User: The target is a polymerase nucleotidyl transferase domain-containing protein from Pseudomonadota.

Target sequence: MTKAEALERLRAREPELRQLGIMRLSIFGSTARDEARPDSDVDLVATVDYDAVRALGPFGFFGIEGRIEDMLGVKVDFMTEASLEPRLQAQVDRDRVHVF

Starting minibinder: PSKKQRLEARVQELKDIASEHLHYESKRFKRINNKIAYINMILDHMEDDDEDVVANALVATGMAPLEAEVAAVAAGEFTPEEEAEEAELRRQQ

Co-folded model of the target and the binder:
């Protein structure tokens, strides 16, 4: 999926994504660099409201990735920006493309 | 051990497993990092004294599933999905 397609689809779903508790959302990785292959996963990084995290519980929280995959029709790797491993954080900092 | 100590110990276990055995761009590494993030959000809000939250977090990030995953990686045993992931990472390099 291209960066432009990912941005369009994610932004079209902003109300649903915010309802899940996502407060900020960015693309990074190969999609953000315009280097994605057709079968590449879309790398997403977000901040999530803690009240939503607690309401979801662990299975609901870890299920957010699958819900976004259903919204986009492609595979995603969904991560929160809290406590990213330093090399992942550096990649996010380098590549970040703002969604909302 | 206290609720905080149990959660902190789980974070350290997850960090050790991820750093010792997994490529940082793999789905498995990213999944472990996401478990660490979940626990850290709970730790940042420890005024919530709900034992069910802590117990459910420890179950969802449990040692036994991670130990089996680490043992499989050390033994060279991968699921078809993991083999596809490894091939994908090689193509991207």

Reply: Nothing here is measured; all structures and binding effects are computed predictions.

User: Consider Gln92Ser, at a binder helix 4 position with no lasting target contact. Does it raise, lower, or preserve predicted binding?

Reply: Preserves it. Serine also stays clear of the target, which probably explains the result. The starting design remains the current lead.

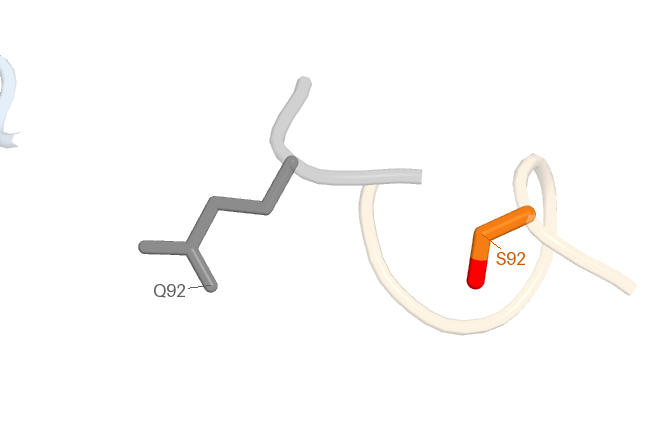
Gln92Ser, with the old side chain gray and the new orange; target residues, blue in other close-ups, are too distant to appear. Dashes in these pictures mark polar contacts in a single prediction; the description keeps to bonds found in a majority of the models.

User: Binder Tyr38, in helix 2, rests against target Val53, Pro58, Phe61 and Phe62. Up, down, or flat: how does Tyr38Gly affect predicted binding?

Reply: Down. No reliable bound arrangement emerges, plausibly because removing the ring leaves this hydrophobic patch uncovered.

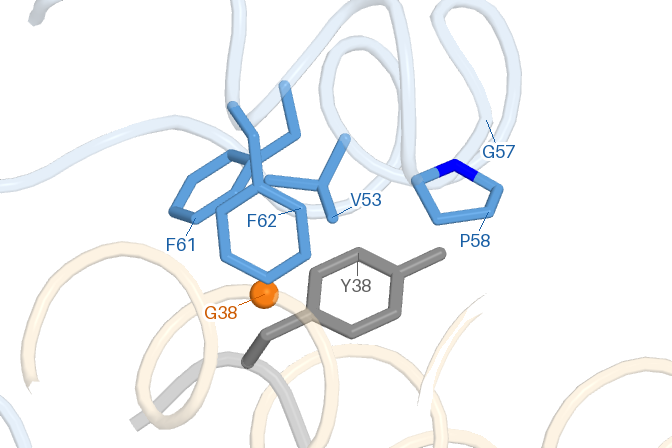
Tyr38Gly overlaid on the earlier pose, with target Val53, Pro58, Phe61 and Phe62.

User: Binder Asn34, in helix 2, hydrogen-bonds to the target backbone at Phe78 and Thr80 and touches Met79. Would Asn34Val hurt binding?

Reply: No, it is predicted to help. Valine gives up those hydrogen bonds but nestles against target Phe61 and Met79, suggesting that nonpolar packing suits this spot better. This design becomes the current lead.

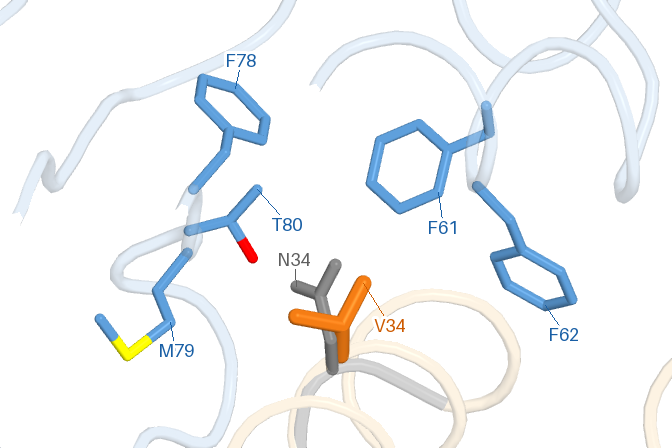
Asn34Val among target Phe61, Phe78, Met79 and Thr80.

User: Binder Lys27, in helix 2, forms a salt bridge with target Asp41, near the target's like-charged Lys75. Does Lys27Thr lose or gain affinity relative to the current lead?

Reply: It loses predicted affinity. Threonine makes no stable contact, and binder Tyr24 and Phe29 let go of target Leu88. The lost salt bridge probably outweighs any relief from repulsion.

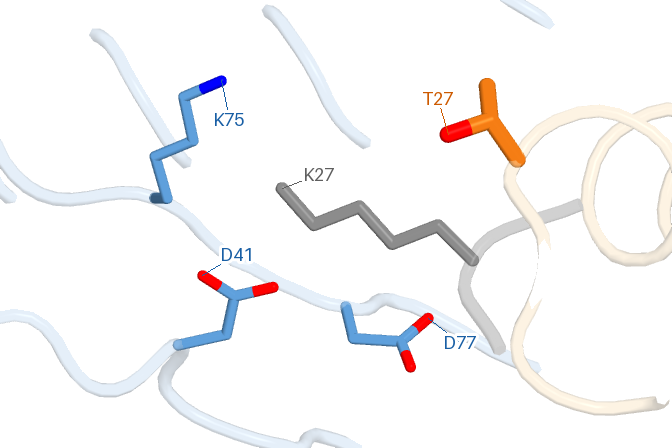
Lys27Thr with target Asp41, Lys75 and Asp77.

User: Consider Tyr38Phe, where the binder's tyrosine covers target Val53, Gly57, Pro58, Phe61 and Phe62. Does it raise, lower, or preserve modelled binding?

Reply: Lowers it. Phenylalanine keeps those contacts, though binder Asn33 loses a hydrogen bond to the backbone of target Glu85. The hydroxyl seems to matter, but the local contacts don't explain why.

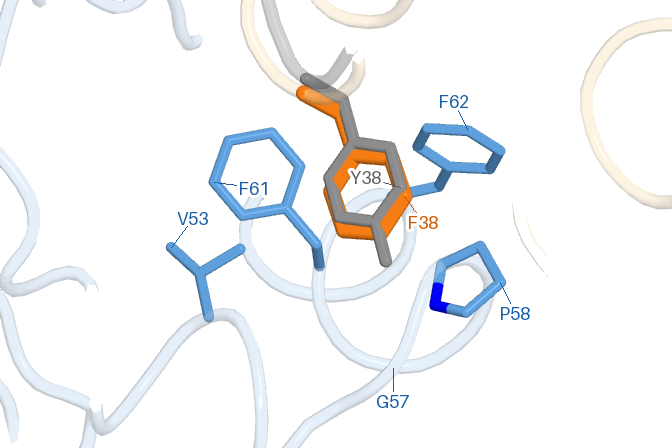
Tyr38Phe with target Val53, Gly57, Pro58, Phe61 and Phe62.

User: Lys27Tyr replaces the binder lysine paired with target Asp41. Is expected binding up, down, or flat?

Reply: Down. Tyrosine finds no lasting partner, the binder shifts, and its Tyr24 leaves target Arg87 and Leu88. A neutral ring apparently cannot stand in for lysine's charged tip.

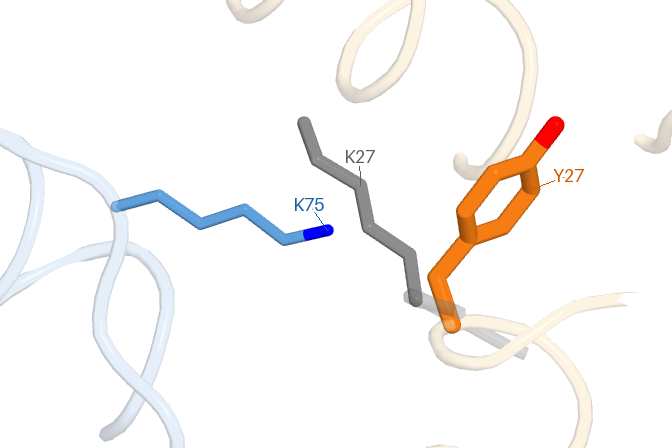
Lys27Tyr near target Lys75, with the old binder overlaid on the new pose.

User: Would Tyr38Leu, replacing the binder's ring on the patch around target Phe61 and Phe62, hurt binding?

Reply: Yes, it's predicted to hurt badly. The binder can no longer be placed with confidence. Leucine is hydrophobic, but its shorter, branched shape probably cannot cover the surface as a flat ring does.

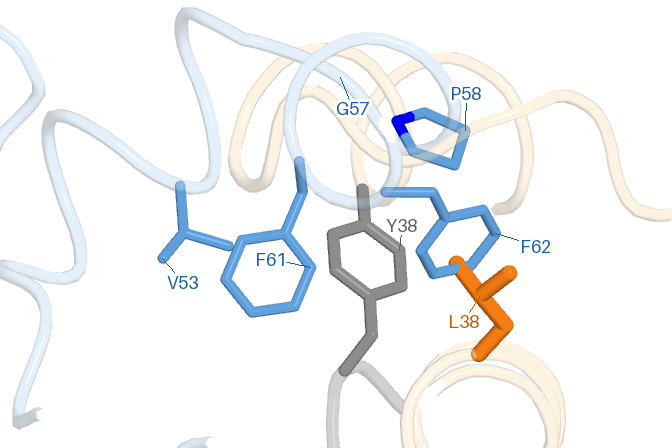
Tyr38Leu overlaid on the earlier pose, with target Val53, Pro58, Phe61 and Phe62.

User: Binder Met41, in helix 2, lies against target Tyr50, Val53 and Phe61. Does Met41Val lose or gain affinity?

Reply: It is predicted to lose affinity. Valine touches target Val48 and Val53 but misses Tyr50 and Phe61. The binder shifts, and its Lys27 loses the bridge to target Asp41. Valine may be too short for this site.

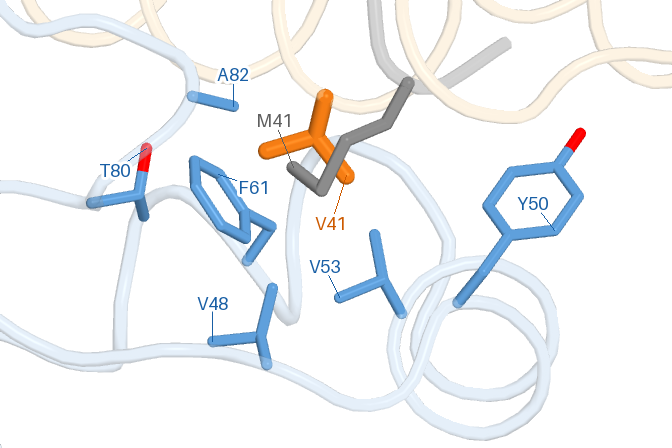
Met41Val among target Val48, Tyr50, Val53 and Phe61.

User: Consider Tyr24Met+Lys27Glu+Phe29Lys. The binder's loop residue Tyr24 touches target Arg87 and Leu88; in helix 2, its Lys27 pairs with target Asp41 and its Phe29 meets target Glu85 and Leu88. Is predicted binding raised, lowered, or preserved?

Reply: Lowered. In a shifted pose, binder Glu27 bridges to target Lys75, while binder Met24 and Lys29 find no steady partners. Lost aromatic packing may contribute, but no single replacement can be blamed.

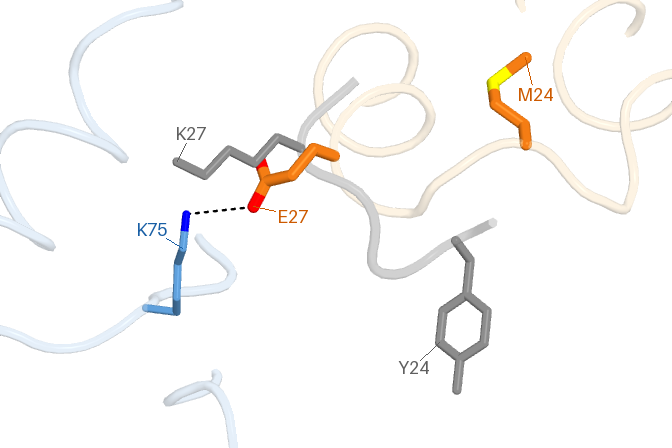
Lys27Glu and Tyr24Met with target Lys75, the old binder overlaid on the new pose.

User: Met41Trp replaces the binder methionine touching target Tyr50, Val53 and Phe61. Is computed binding up, down, or flat?

Reply: Up. Tryptophan spans target Val48, Tyr50, Val53 and Ala82, so its broad ring likely buries more nonpolar surface. The current lead now carries Asn34Val+Met41Trp.

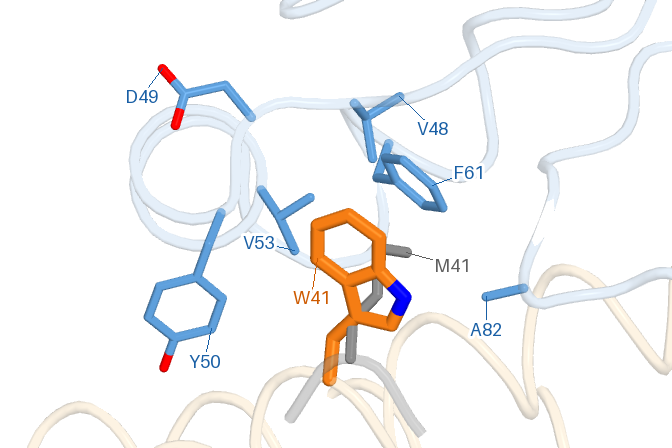
Met41Trp among target Val48, Tyr50, Val53, Phe61 and Ala82.

User: Binder Lys27 now bridges to target Asp41, Glu69 and Asp77 and hydrogen-bonds to the backbone of Val76. Would Lys27Arg hurt binding?

Reply: Yes, the predicted loss is large. Arginine trades target Asp77 for Glu65 while keeping the other partners, and binder Trp41 loses target Ala82. Its bulkier tip may fit this acidic cluster less well, though the contacts hardly explain so large a drop.

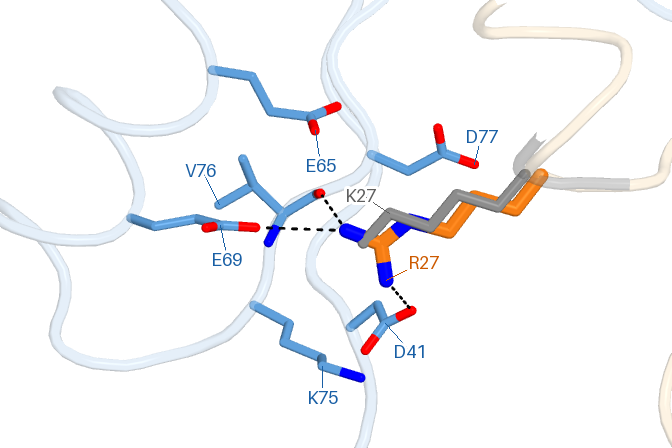
Lys27Arg with target Asp41, Glu65, Glu69, Val76 and Asp77.

User: Binder His45, in helix 2, leans on target Tyr50. Does His45Val lose or gain affinity?

Reply: Neither, by prediction. Valine also rests on Tyr50, suggesting that this contact doesn't require histidine. The current lead keeps His45.

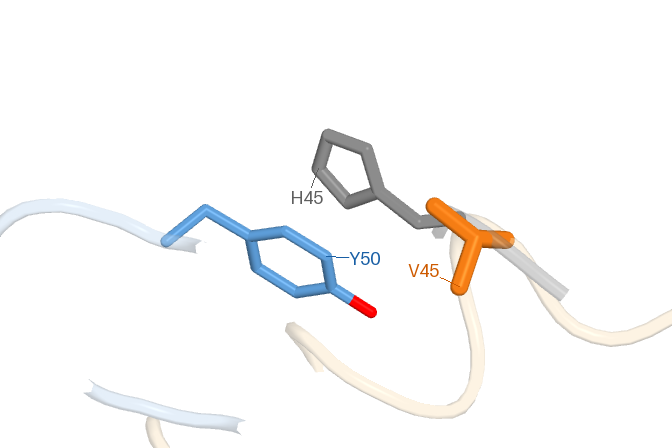
His45Val beside target Tyr50.

User: Consider Tyr24His+Asn33Ser+Ala55Met. Binder Tyr24 now touches target Glu85 and Arg87, binder Asn33 in helix 2 meets target Ser83, and binder Ala55 in helix 3 grazes target Arg54. Is modelled binding raised, lowered, or preserved?

Reply: Lowered sharply. No dependable pose emerges, so there are no new contacts to interpret, and the replacements' effects cannot be separated.

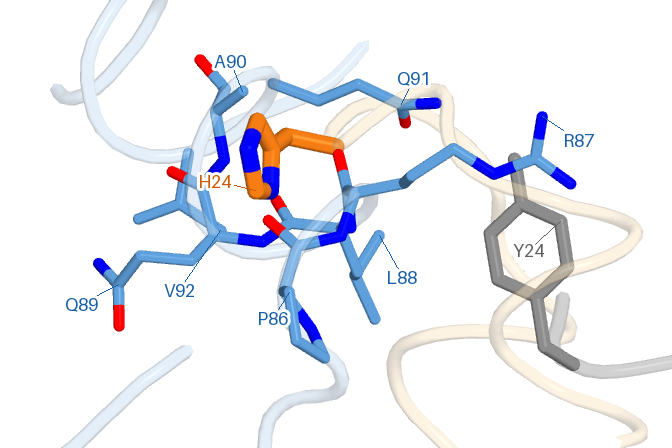
Tyr24His overlaid on the earlier pose, with target Arg87, Leu88 and Gln91.

User: Binder Arg31, in helix 2, forms a salt bridge with target Glu65. Up, down, or flat: how does Arg31His affect predicted binding?

Reply: Far down. Histidine still touches and hydrogen-bonds to Glu65, but the salt bridge is gone and packing rearranges elsewhere. Shorter and mostly neutral, it is probably a poor partner for that acid.

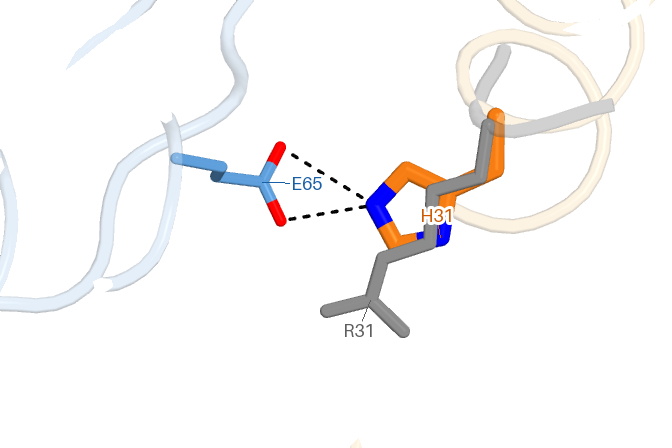
Arg31His beside target Glu65.

User: Binder Tyr38 still covers target Val53, Gly57, Pro58, Phe61 and Phe62. Would Tyr38Ile hurt binding?

Reply: Yes, it's expected to hurt severely. As with glycine and leucine, the binder's placement becomes uncertain, which suggests that this patch needs an aromatic ring.

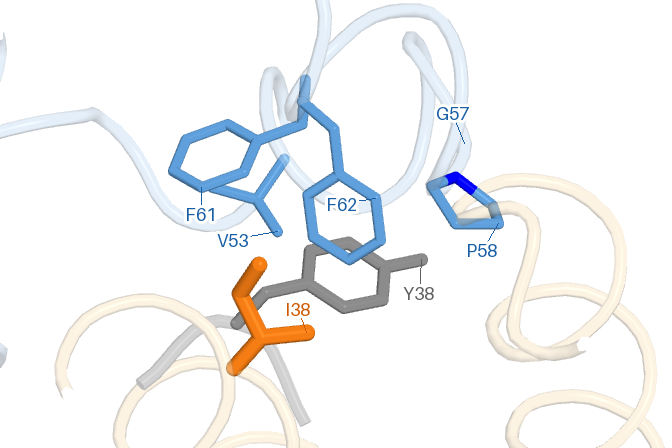
Tyr38Ile overlaid on the earlier pose, with target Val53, Pro58, Phe61 and Phe62.

User: Binder Trp41 contacts target Val48, Tyr50, Val53 and Ala82. In binder helix 3, Thr61 touches target Pro58 and Phe59, and Gly62 brushes target Pro58 and Phe62. Does Trp41Met+Thr61Met+Gly62Ala lose or gain affinity?

Reply: It gains substantially in predicted affinity and becomes the current lead. Binder Met41 meets target Val53, Phe61 and Ala82, binder Met61 covers target Pro58 and Phe59, and binder Ala62 settles on that same proline. Snugger nonpolar packing and alanine's preference for helices may help, but no replacement earns individual credit, and tryptophan beats methionine at position 41 in the earlier direct comparison.

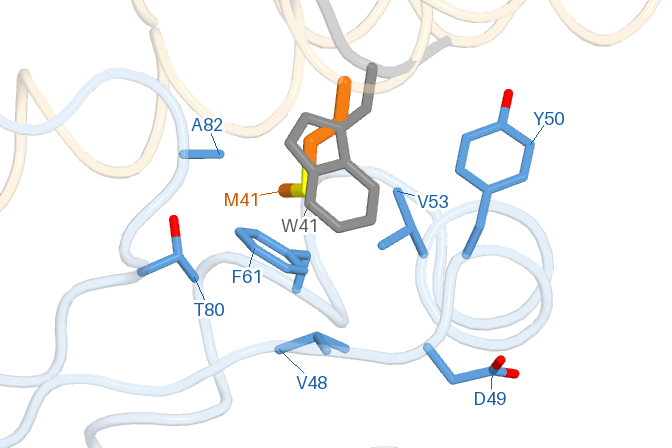
Trp41Met among target Val48, Tyr50, Val53, Phe61 and Ala82.

User: Which design is best overall?

Reply: That last one, predicted to bind far better than the start, with a confidently modelled interface. With position 41 back to methionine, its net replacements are Asn34Val+Thr61Met+Gly62Ala.

Final sequence: PSKKQRLEARVQELKDIASEHLHYESKRFKRINVKIAYINMILDHMEDDDEDVVANALVAMAMAPLEAEVAAVAAGEFTPEEEAEEAELRRQQ

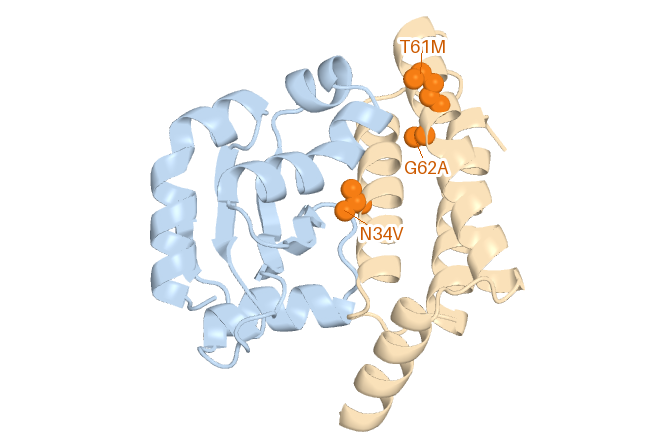
The final complex, target pale blue and binder pale orange, with side chains differing from the start as orange spheres.

User: What does this target want from a binder?

Reply: The predictions favor a binder whose helix 2 combines hydrophobic packing with well-placed positive charges. Binder position 38 wants tyrosine against target Val53, Pro58, Phe61 and Phe62; in the final design it also hydrogen-bonds to the backbone of Val53. Nearby, they favor valine at binder position 34 and a large nonpolar side chain, methionine or tryptophan, at 41.

The target's acidic cluster of Asp41, Glu65, Glu69 and Asp77 favors lysine at binder position 27, with arginine at 31 facing Glu65. Binder Met61 and Ala62 over target Pro58, and the binder aromatics at 24 and 29, are supported only by combined replacements. Binder positions 45 and 92 tolerate the replacements tried.

The predictions argue against losing the ring or even the hydroxyl at binder position 38, shrinking 41 to valine, putting histidine at 31, or replacing Lys27, even with arginine.